Substitutions in an antibody Fv modelled against a glucose-like IIB component

The target was the glucose-like IIB component of a Mannheimia PTS system.

Target sequence: MFFTKHQVKQGGATHPLTKKENSMSNSLTDKALVVIAALGGKENIVDVYSCITRLRVEVKNTQIVEWDKIKSVGALGVVTSGSVIQSIFGSEAEHYRDEIKRILNI

Starting Fv, numbered sequentially along each chain: VH: QVQLVESGGGLVKPGGSLRLSCAASGFTFSDYAMTWIRQAPGQGLEWVSYITSNTGYPYYADSVKGRFTISRDNAKNSLFLQMNSLRVEDTAVYYCARYTFSKGSYVWGQGTTVTVSS VL: DIQMTQSPSSLSASVGDRVTITCRASQSIVFFLNWYQQKPGKAPKLLIYATDNLESGVPSRFSGSGSGTDFTLTISSLQPEDFATYYCQQGLFIYKITFGQGTRLEIK

Computed backbone of the complex, before any changes:
């Protein structure tokens, strides 16, 4: 199955974050900051929660979400349901939820 | 070769209107978010407006919100900035810029000059 | 909004000198920091993207470093054609981008 709604149309070029992933020292904080920015920042984020494998973030505006940036930090895919952005992080999903909430103080 | 060519600049009185255009070539225009950035004489760079690639959702700096309208025509490879209620402080060179995801940076046009003066 | 502060605002240097320009962000921008060169009457030209990636065609005497909030552009051996104003730009967000105030480099 193919992600047709969330495909980046600027070709398959590697994002700079992907090239730097090995040097980030597994910093969850840095990866969470990237996810927050890719979701449009604190002012675009309404709610942050998770299920077993997915980070779920309700946003005000889905049009500014940078899907490839979320995938570049390790998400296997990104799916939208209404205003909820679901990032497939597997077992790390709750860690991203907690770190994002800590950074945003929510 | 990526090219961005702005036009439509000129001299206008305060309260007047002007429409800037940016003709794009050398890339698939509809795949790219587009931006207007301006530079007042002797000053630094200031972001003005941003428009998404597919749906054309606009964003504006507070200084221009309600007065400027960004738009795009993907069939014509063109970006526009409708500037209404112009003020002396809007005097600047206006640059059209393309966001390049793989670099997280911009490719710039050559600029068009807007002068707002009595 | 993320504010970018460059230092110095201007400087003069001789051909062959090592030049360092710094850029500080008001909050972490991870490594999403770009450097542009602007010559009089011209549009800005990308030098370095994502902190330390040299744009194609840019001489190897230009380099970038830093992370988080503190970033540096270095010219290892200044050349006459490097007379310009240099800007840093945060690229963490795709809109509301912000620039440093610029550093004017003059060649003695």
């Amino acid at each position: 199955m193919f992600f047709t709604k969330h495909q980046v149309k600027q070709g398959g070029a590697t994002h700079p974050l992907t090239k730097k992933e090995n040097s980030m020292s597994n910093s969850l904080t840095d990866k969470a900051l990237v996810v927050i920015a890719a979701l449009g920042g604190k002012e675009n984020i309404v709610d942050v929660y998770s299920c077993i494998t997915r980070l779920r973030v309700e946003v005000k505006n889905t049009q500014i979400v940078e899907w490839d940036k979320i995938k570049s930090v390790g998400a296997l895919g990104v799916v939208t349901s209404g205003s909820v952005i679901q990032s497939i992080f597997g077992s790390e999903a709750e860690h991203y939820r907690d770190e994002i909430k800590r950074i945003l103080n929510i | 070769q990526v090219q961005l060519v702005e036009s439509g600049g000129g001299l206008v009185k305060p309260g007047g209107s002007l429409r800037l255009s940016c003709a794009a070539s050398g890339f698939t225009f509809s795949d790219y978010a587009m931006t207007w950035i301006r530079q007042a004489p002797g000053q630094g760079l200031e972001w003005v407006s941003y428009i998404t690639s597919n749906t054309g959702y606009p964003y504006y700096a507070d200084s221009v919100k309600g007065r400027f309208t960004i738009s795009r025509d993907n069939a014509k490879n063109s970006l526009f900035l409708q500037m209404n209620s112009l003020r002396v402080e809007d005097t600047a060179v206006y640059y059209c810029a393309r966001y390049t995801f793989s670099k997280g940076s911009y490719v710039w046009g050559q600029g068009t000059t807007v002068t707002v003066s009595s | 909004d993320i504010q970018m502060t460059q230092s110095p605002s201007s400087l003069s240097a001789s051909v062959g000198d090592r030049v360092t320009i710094t850029c500080r962000a008001s909050q972490s921008i991870v490594f999403f920091l770009n450097w542009y060169q602007q010559k009089p009457g011209k549009a800005p030209k990308l030098l370095i993207y994502a902190t330390d990636n040299l744009e194609s065609g840019v001489p190897s005497r230009f380099s970038g470093s830093g992370s988080g909030t503190d970033f540096t552009l270095t010219i290892s051996s200044l050349q006459p054609e490097d007379f310009a104003t240099y800007y840093c730009q945060q690229g963490l967000f795709i809109y509301k981008i912000t620039f440093g105030q610029g550093t004017r480099l003059e060649i003695k």

All structures and binding outcomes here were predicted by computer, not measured.

The first trial made the substitution H:F101R (H: and L: mark the binder's heavy and light chains; target residues have no prefix). In CDR-H3, H:Phe101 had packed against Gln10, His15 and Asp68, with a backbone hydrogen bond to Gln10. The variant showed a predicted gain in affinity and became the baseline. The arginine formed a salt bridge with Glu66, hydrogen-bonded to the Val65 backbone and lay against Trp67 and Asp68. A long, positive side chain probably suited this acidic stretch better than a nonpolar ring.

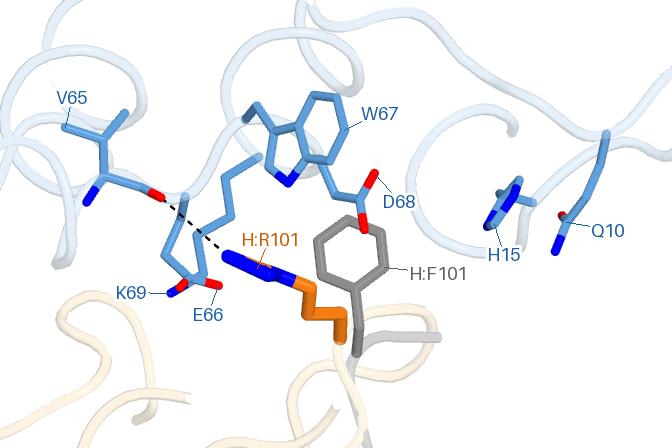
H:F101R, with the old side chain in gray, the new one in orange and target residues, including Gln10, Glu66, Trp67 and Asp68, in blue. In every panel, a dashed line is a polar contact in that particular model; the discussion ignores those that don't recur across predictions.

Trial 2 combined H:Y59F, H:S102D and L:V30A. H:Tyr59 had rested on Ile64, H:Ser102 had grazed His15, Pro16 and Leu17, and L:Val30 had packed against Asp30 and Val34. Placed in the baseline, the set seemed inconsequential for predicted binding and was not kept. The phenylalanine still met Ile64, suggesting that the hydroxyl was dispensable, while the aspartate found no stable partner and the alanine only brushed Val34.

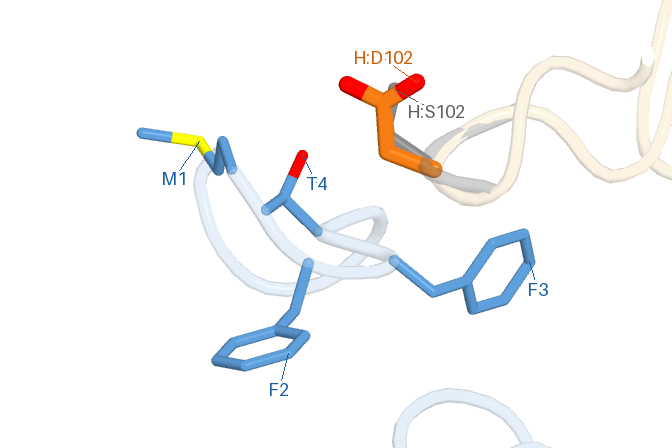
H:S102D, with the old binder overlaid on the new pose, shown with Met1, Phe2, Phe3 and Thr4.

Trial 3 tested H:S102H alone, at the serine that skimmed His15, Pro16 and Leu17. As far as modelled binding went, it was neutral, and the serine stayed. Histidine touched the same residues and Asp68 only lightly, so its ring apparently added little.

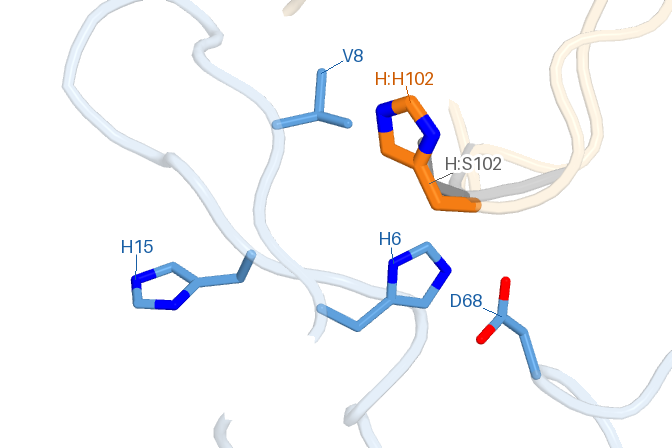
H:S102H, with the old binder overlaid on the new pose, shown with His6, Val8, His15 and Asp68.

Trial 4 paired L:F32L with L:Y95R. L:Phe32 in CDR-L1 had packed against Val34 and Lys69, and L:Tyr95 in CDR-L3 had hydrogen-bonded to the Gly40 backbone. In the computation, the pair appeared to boost binding, and both entered the baseline. Leucine preserved the packing, while arginine retained the hydrogen bond and added a salt bridge to Glu43. The new charge pairing may have helped, but neither substitution was tested separately.

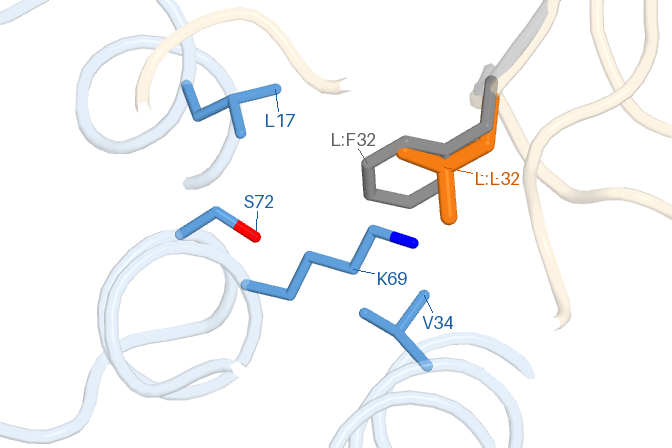
L:F32L, shown with Leu17, Val34, Lys69 and Ser72.

Trial 5 returned to H:S102H in this new baseline, where the serine made glancing contact with Gln10, His15, Pro16, Leu17 and Asp68. The change seemed to do nothing for predicted binding and was set aside. Histidine now packed against His15, but a closer contact was evidently not enough to make a better design.

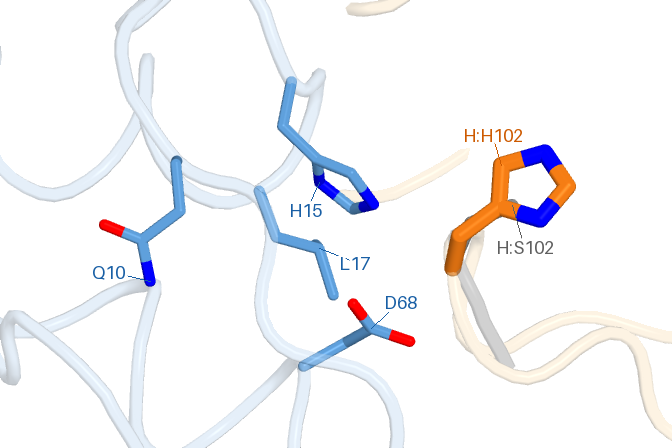
H:S102H, shown with Gln10, His15, Leu17 and Asp68.

Trial 6 introduced H:S30E in CDR-H1, where the serine had no lasting contact with the target. The variant showed no appreciable change in computed affinity, and the baseline stood. The glutamate also made no stable contact, presumably leaving its charge in solvent.

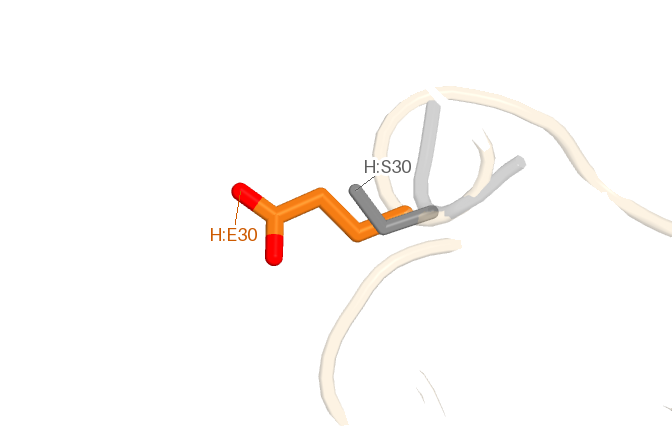
H:S30E, with no target residue near enough to be drawn.

Trial 7 made L:V30I, replacing a valine that nestled against Met24, Asp30, Leu33 and Val34. In the baseline, this substitution seemed highly unfavorable to predicted binding, and it was discarded. Isoleucine held on to Asp30 alone, and the binder moved, breaking the hydrogen bonds from H:Thr52 to Gln63 and from H:Tyr99 to Glu66. Since alanine had been tolerated in trial 2, albeit alongside other changes, the site may simply have lacked room for another carbon.

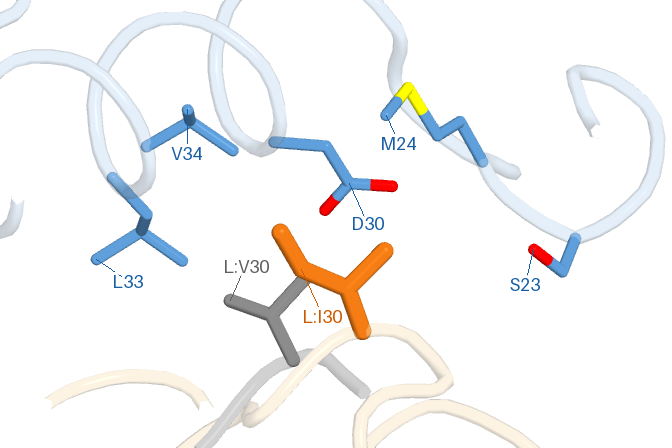
L:V30I, shown with Met24, Asp30, Leu33 and Val34.

Trial 8 made H:T52L in CDR-H2, where the threonine both packed against Gln63 and hydrogen-bonded to it. For modelled binding, the substitution was detrimental, and threonine was retained. Leucine reached Gln63 and Ile64 but had no hydroxyl to offer the glutamine amide. The added nonpolar contact apparently did not repay the lost hydrogen bond.

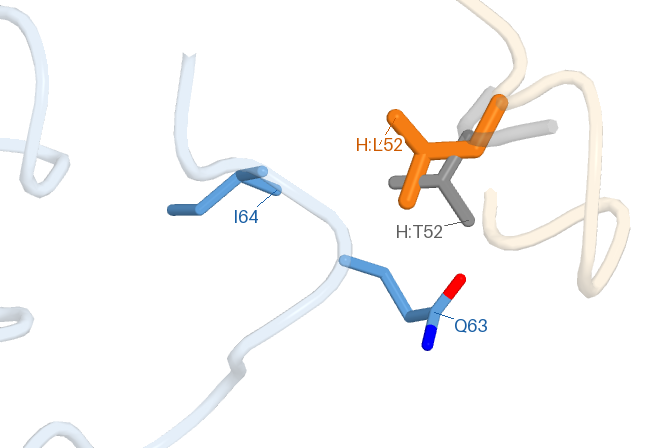
H:T52L, shown with Gln63 and Ile64.

Trial 9 combined H:A33P, H:G104S and L:I97T. H:Gly104 had just reached Leu17, while H:Ala33 and L:Ile97 had no persistent target contacts. According to the prediction, the set appeared to boost binding, and all three joined the baseline. The new serine brushed Leu17, Glu66 and Lys69, and the other two still had no steady partner. Elsewhere, H:Ser102 gained a backbone hydrogen bond to Asp68, and L:Arg95 gained packing on Ile64 but lost its Glu43 salt bridge. Direct contacts did not explain the gain, which may have come from altered loop shape.

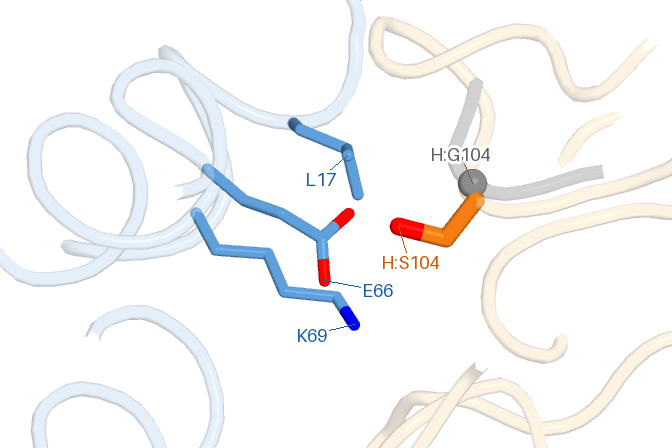
H:G104S, shown with Leu17, Glu66 and Lys69.

Trial 10 paired H:R101Y with H:S104D. By now H:Arg101 packed only against Trp67, and H:Ser104 lightly touched Leu17, Glu66 and Lys69. The change seemed to hurt predicted binding and was rejected. Tyrosine lay against Asp68 and aspartate formed a salt bridge with Lys69, but the binder shifted, losing the H:Tyr99 hydrogen bond to Glu66 and packing on Gln63 and Ile64. Those losses probably outweighed the new ion pair.

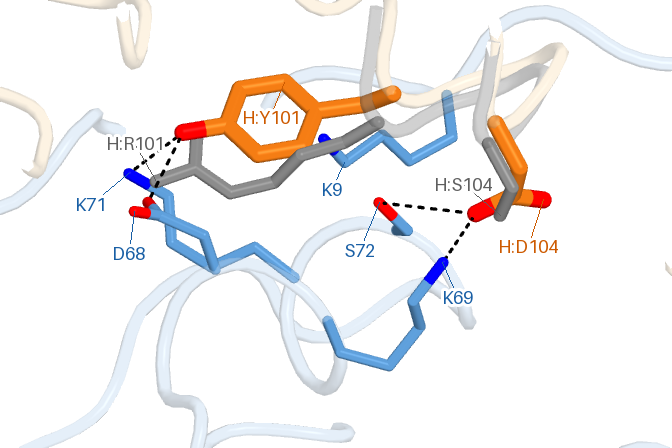
H:R101Y and H:S104D, with the old binder overlaid on the new pose, shown with Asp68, Lys69, Lys71 and Ser72.

Trial 11 coupled H:R101Y, again replacing the arginine on Trp67, with L:S28T, at a serine that grazed Asp30 and Leu33. The variant showed a loss in computed affinity and was not adopted. The threonine made no stable contact, while the tyrosine hydrogen-bonded to Asp68 and Lys71 and packed against Ser72. The binder shifted and again gave up contacts with Gln63, Ile64 and Glu66, suggesting that the shared tyrosine drew it out of position.

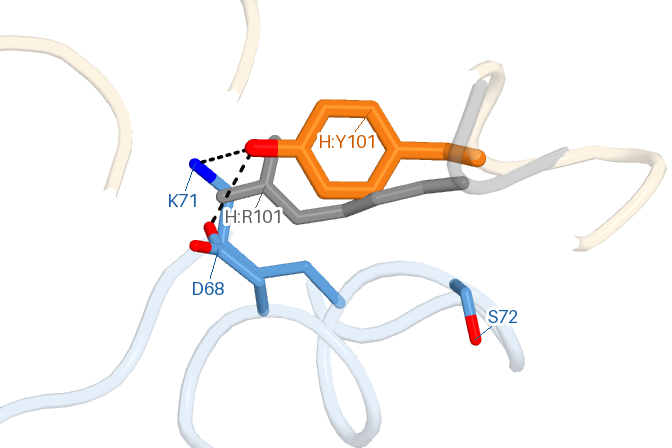
H:R101Y, with the old binder overlaid on the new pose, shown with Asp68, Lys71 and Ser72.

Trial 12 combined L:D52L, L:N53Y and L:I94L. In CDR-L2, L:Asp52 had formed a salt bridge with Lys20 and L:Asn53 had skimmed Pro16 and Lys20; in CDR-L3, L:Ile94 had packed against Glu66. The set seemed unfavorable to modelled binding, so the baseline was unchanged. L:Leu94 still met Glu66 and L:Tyr53 reached His15, but L:Leu52 merely brushed Glu21. In the altered pose, L:Phe31 and L:Ala50 also let go of Lys20. Removing the lysine's charge partner was a plausible cause, though not an isolated one.

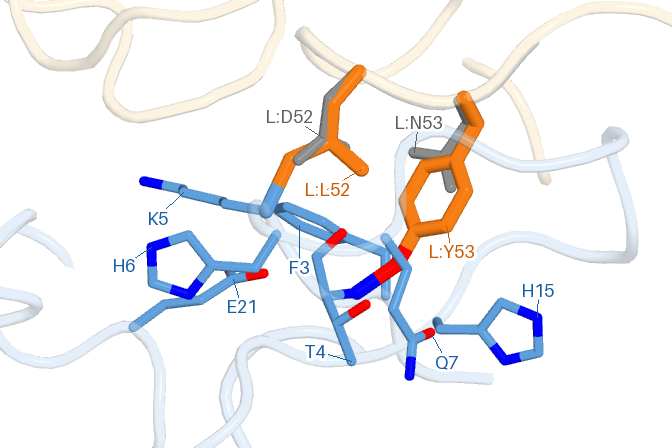
L:N53Y and L:D52L, with the old binder overlaid on the new pose, shown with Phe3, His6, His15 and Glu21.

Trial 13 combined H:Y59W, H:Y99N and L:S28G. H:Tyr59 had rested on Ile64, H:Tyr99 had packed against and hydrogen-bonded to Glu66, and L:Ser28 had grazed Asp30 and Leu33. As far as predicted binding went, the combination was severely detrimental and was dropped. Tryptophan kept Ile64, but neither asparagine nor glycine held on to the target, and the displaced binder lost its CDR-H3 contacts with Trp67 and Asp68. Asparagine was probably too short to reach Glu66, although the other substitutions may have contributed.

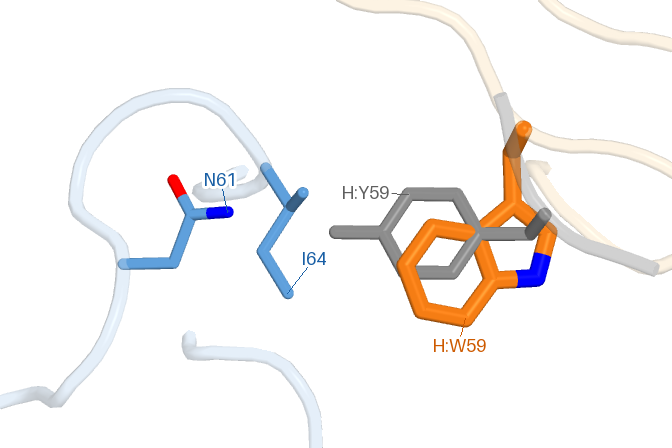
H:Y59W, shown with Asn61 and Ile64.

Trial 14 paired L:V30W with L:L92W. L:Val30 had packed against Met24, Asp30 and Val34, and L:Leu92 against Leu33, Val34 and Ala37, with a backbone hydrogen bond to Lys69. In the model, the pair appeared to compromise binding severely, and neither was kept. The complex could not be predicted reliably enough to assign contacts. Both indoles may have been too bulky for this helical surface, consistent with the result for L:V30I.

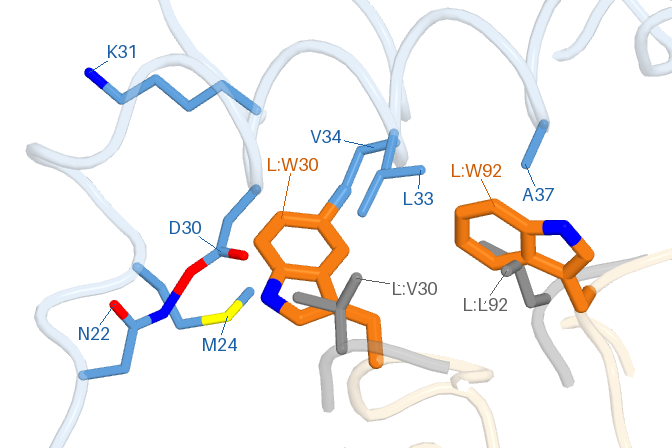
L:V30W and L:L92W, shown with Met24, Asp30, Leu33, Val34 and Ala37.

Trial 15 joined H:R101Y to L:F93L. The arginine had lain against Trp67 and the phenylalanine against Ala37. The change seemed to hurt predicted binding badly and was discarded. Leucine touched Ala37 and Glu66, while tyrosine hydrogen-bonded to Asp68 and packed against Ser72. Once more the binder moved and H:Tyr99 lost Glu66. This recurring pattern implicated H:Tyr101, though it was never tested alone, and the loss of the L:Phe93 ring may have deepened the decline.

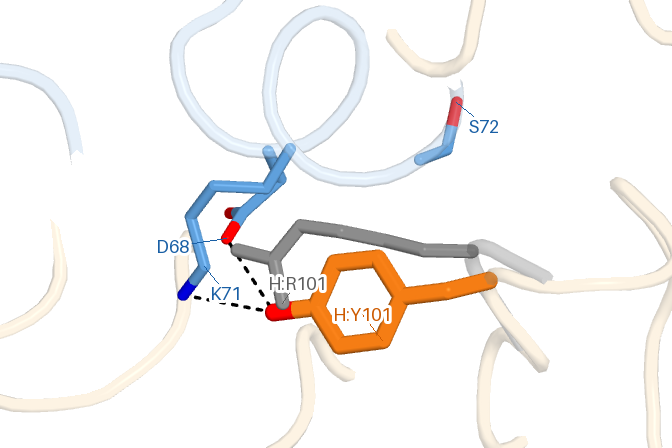
H:R101Y, with the old binder overlaid on the new pose, shown with Asp68, Lys71 and Ser72.

Trial 16 paired L:L92A with L:I94F. L:Leu92 had covered Leu33, Val34 and Ala37 and bonded to Lys69 through its backbone, while L:Ile94 had rested on Glu66. The variant showed a large loss in predicted affinity and was rejected. Its placement on the target was too uncertain to interpret. Alanine may have left the hydrophobic patch uncovered, or phenylalanine may have crowded Glu66.

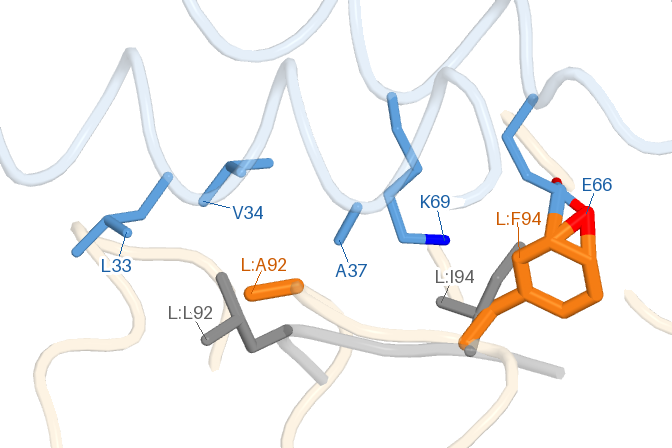
L:L92A and L:I94F, shown with Leu33, Val34, Ala37, Glu66 and Lys69.

Trial 17 combined H:T52A, H:S102H and L:I94H. H:Thr52 had hydrogen-bonded to Gln63, H:Ser102 had packed against His15 with a backbone hydrogen bond to Asp68, and L:Ile94 had touched Glu66. These substitutions seemed unfavorable to computed binding and were not carried forward. In a shifted pose, L:His94 gained a hydrogen bond to Glu66, but H:Ala52 and H:His102 only packed against Gln63 and Asp68, respectively. As in trial 8, losing the threonine hydroxyl may have been costly.

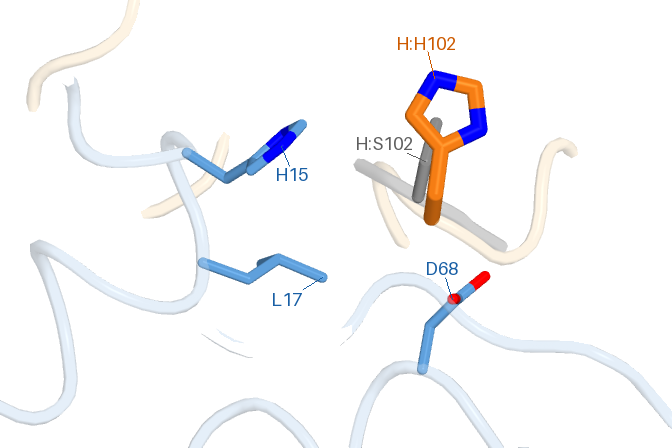
H:S102H, shown with His15, Leu17 and Asp68.

Trial 18 paired H:Y57I with L:L32R. H:Tyr57 had made slight contact with Asn61, and L:Leu32 had packed against Val34 and Lys69. For predicted binding, the pair was strongly detrimental, and the baseline stood. Isoleucine met Gln63, while arginine formed a salt bridge with Glu21 and a hydrogen bond to Ser72. However, the arginine left Val34 and brought positive charge close to Lys69, and CDR-H3 lost contacts with Trp67 and Asp68. Repulsion and lost nonpolar packing were likely contributors.

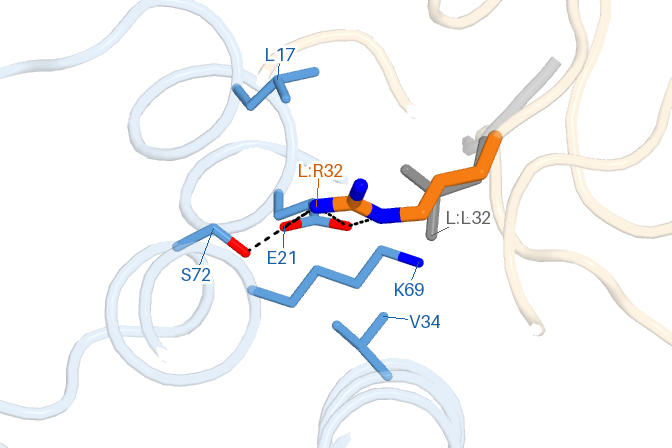
L:L32R, shown with Leu17, Glu21, Val34, Lys69 and Ser72.

The best design overall came from trial 9 and carried H:A33P, H:F101R, H:G104S, L:F32L, L:Y95R and L:I97T. Its interface was modelled with confidence, and it was predicted to bind far better than the starting Fv.

Final sequence: VH: QVQLVESGGGLVKPGGSLRLSCAASGFTFSDYPMTWIRQAPGQGLEWVSYITSNTGYPYYADSVKGRFTISRDNAKNSLFLQMNSLRVEDTAVYYCARYTRSKSSYVWGQGTTVTVSS VL: DIQMTQSPSSLSASVGDRVTITCRASQSIVFLLNWYQQKPGKAPKLLIYATDNLESGVPSRFSGSGSGTDFTLTISSLQPEDFATYYCQQGLFIRKTTFGQGTRLEIK

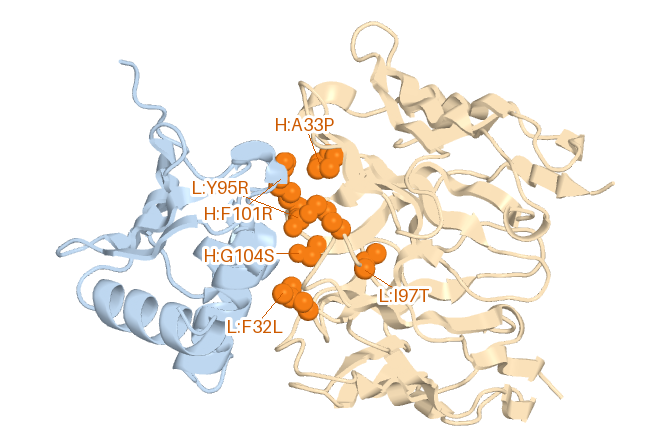
The final complex, with the target in pale blue, the binder in pale orange and side chains that differ from the start as orange spheres.

Against this target, the predictions favored moderately sized nonpolar side chains on the helix bearing Leu33, Val34 and Ala37: L:Val30, L:Leu32 and L:Leu92, with L:Phe93 alongside. Near Lys20, they favored the negative charge of L:Asp52, supported by L:Phe31 packing and the L:Ala50 backbone. Along the stretch from Gln63 to Lys69, they favored the H:Thr52 hydroxyl for Gln63, an aromatic ring at H:59 for Ile64, and H:Tyr99 and L:Ile94 for Glu66, with backbone hydrogen bonds to Asp68 and Lys69. Arginine was preferred at H:101 and, together with L:Leu32, at L:95, although neither arginine kept its initial salt bridge in the final model.

The predictions argued against enlarging L:Val30 or removing the H:Thr52 hydroxyl. Less certainly, because these changes came in combinations, they disfavored tyrosine at H:101, shortening H:Tyr99, resizing L:Leu92, neutralizing L:Asp52 and placing positive charge beside Lys69. New hydrogen bonds and salt bridges did not pay when they came at the cost of the existing fit.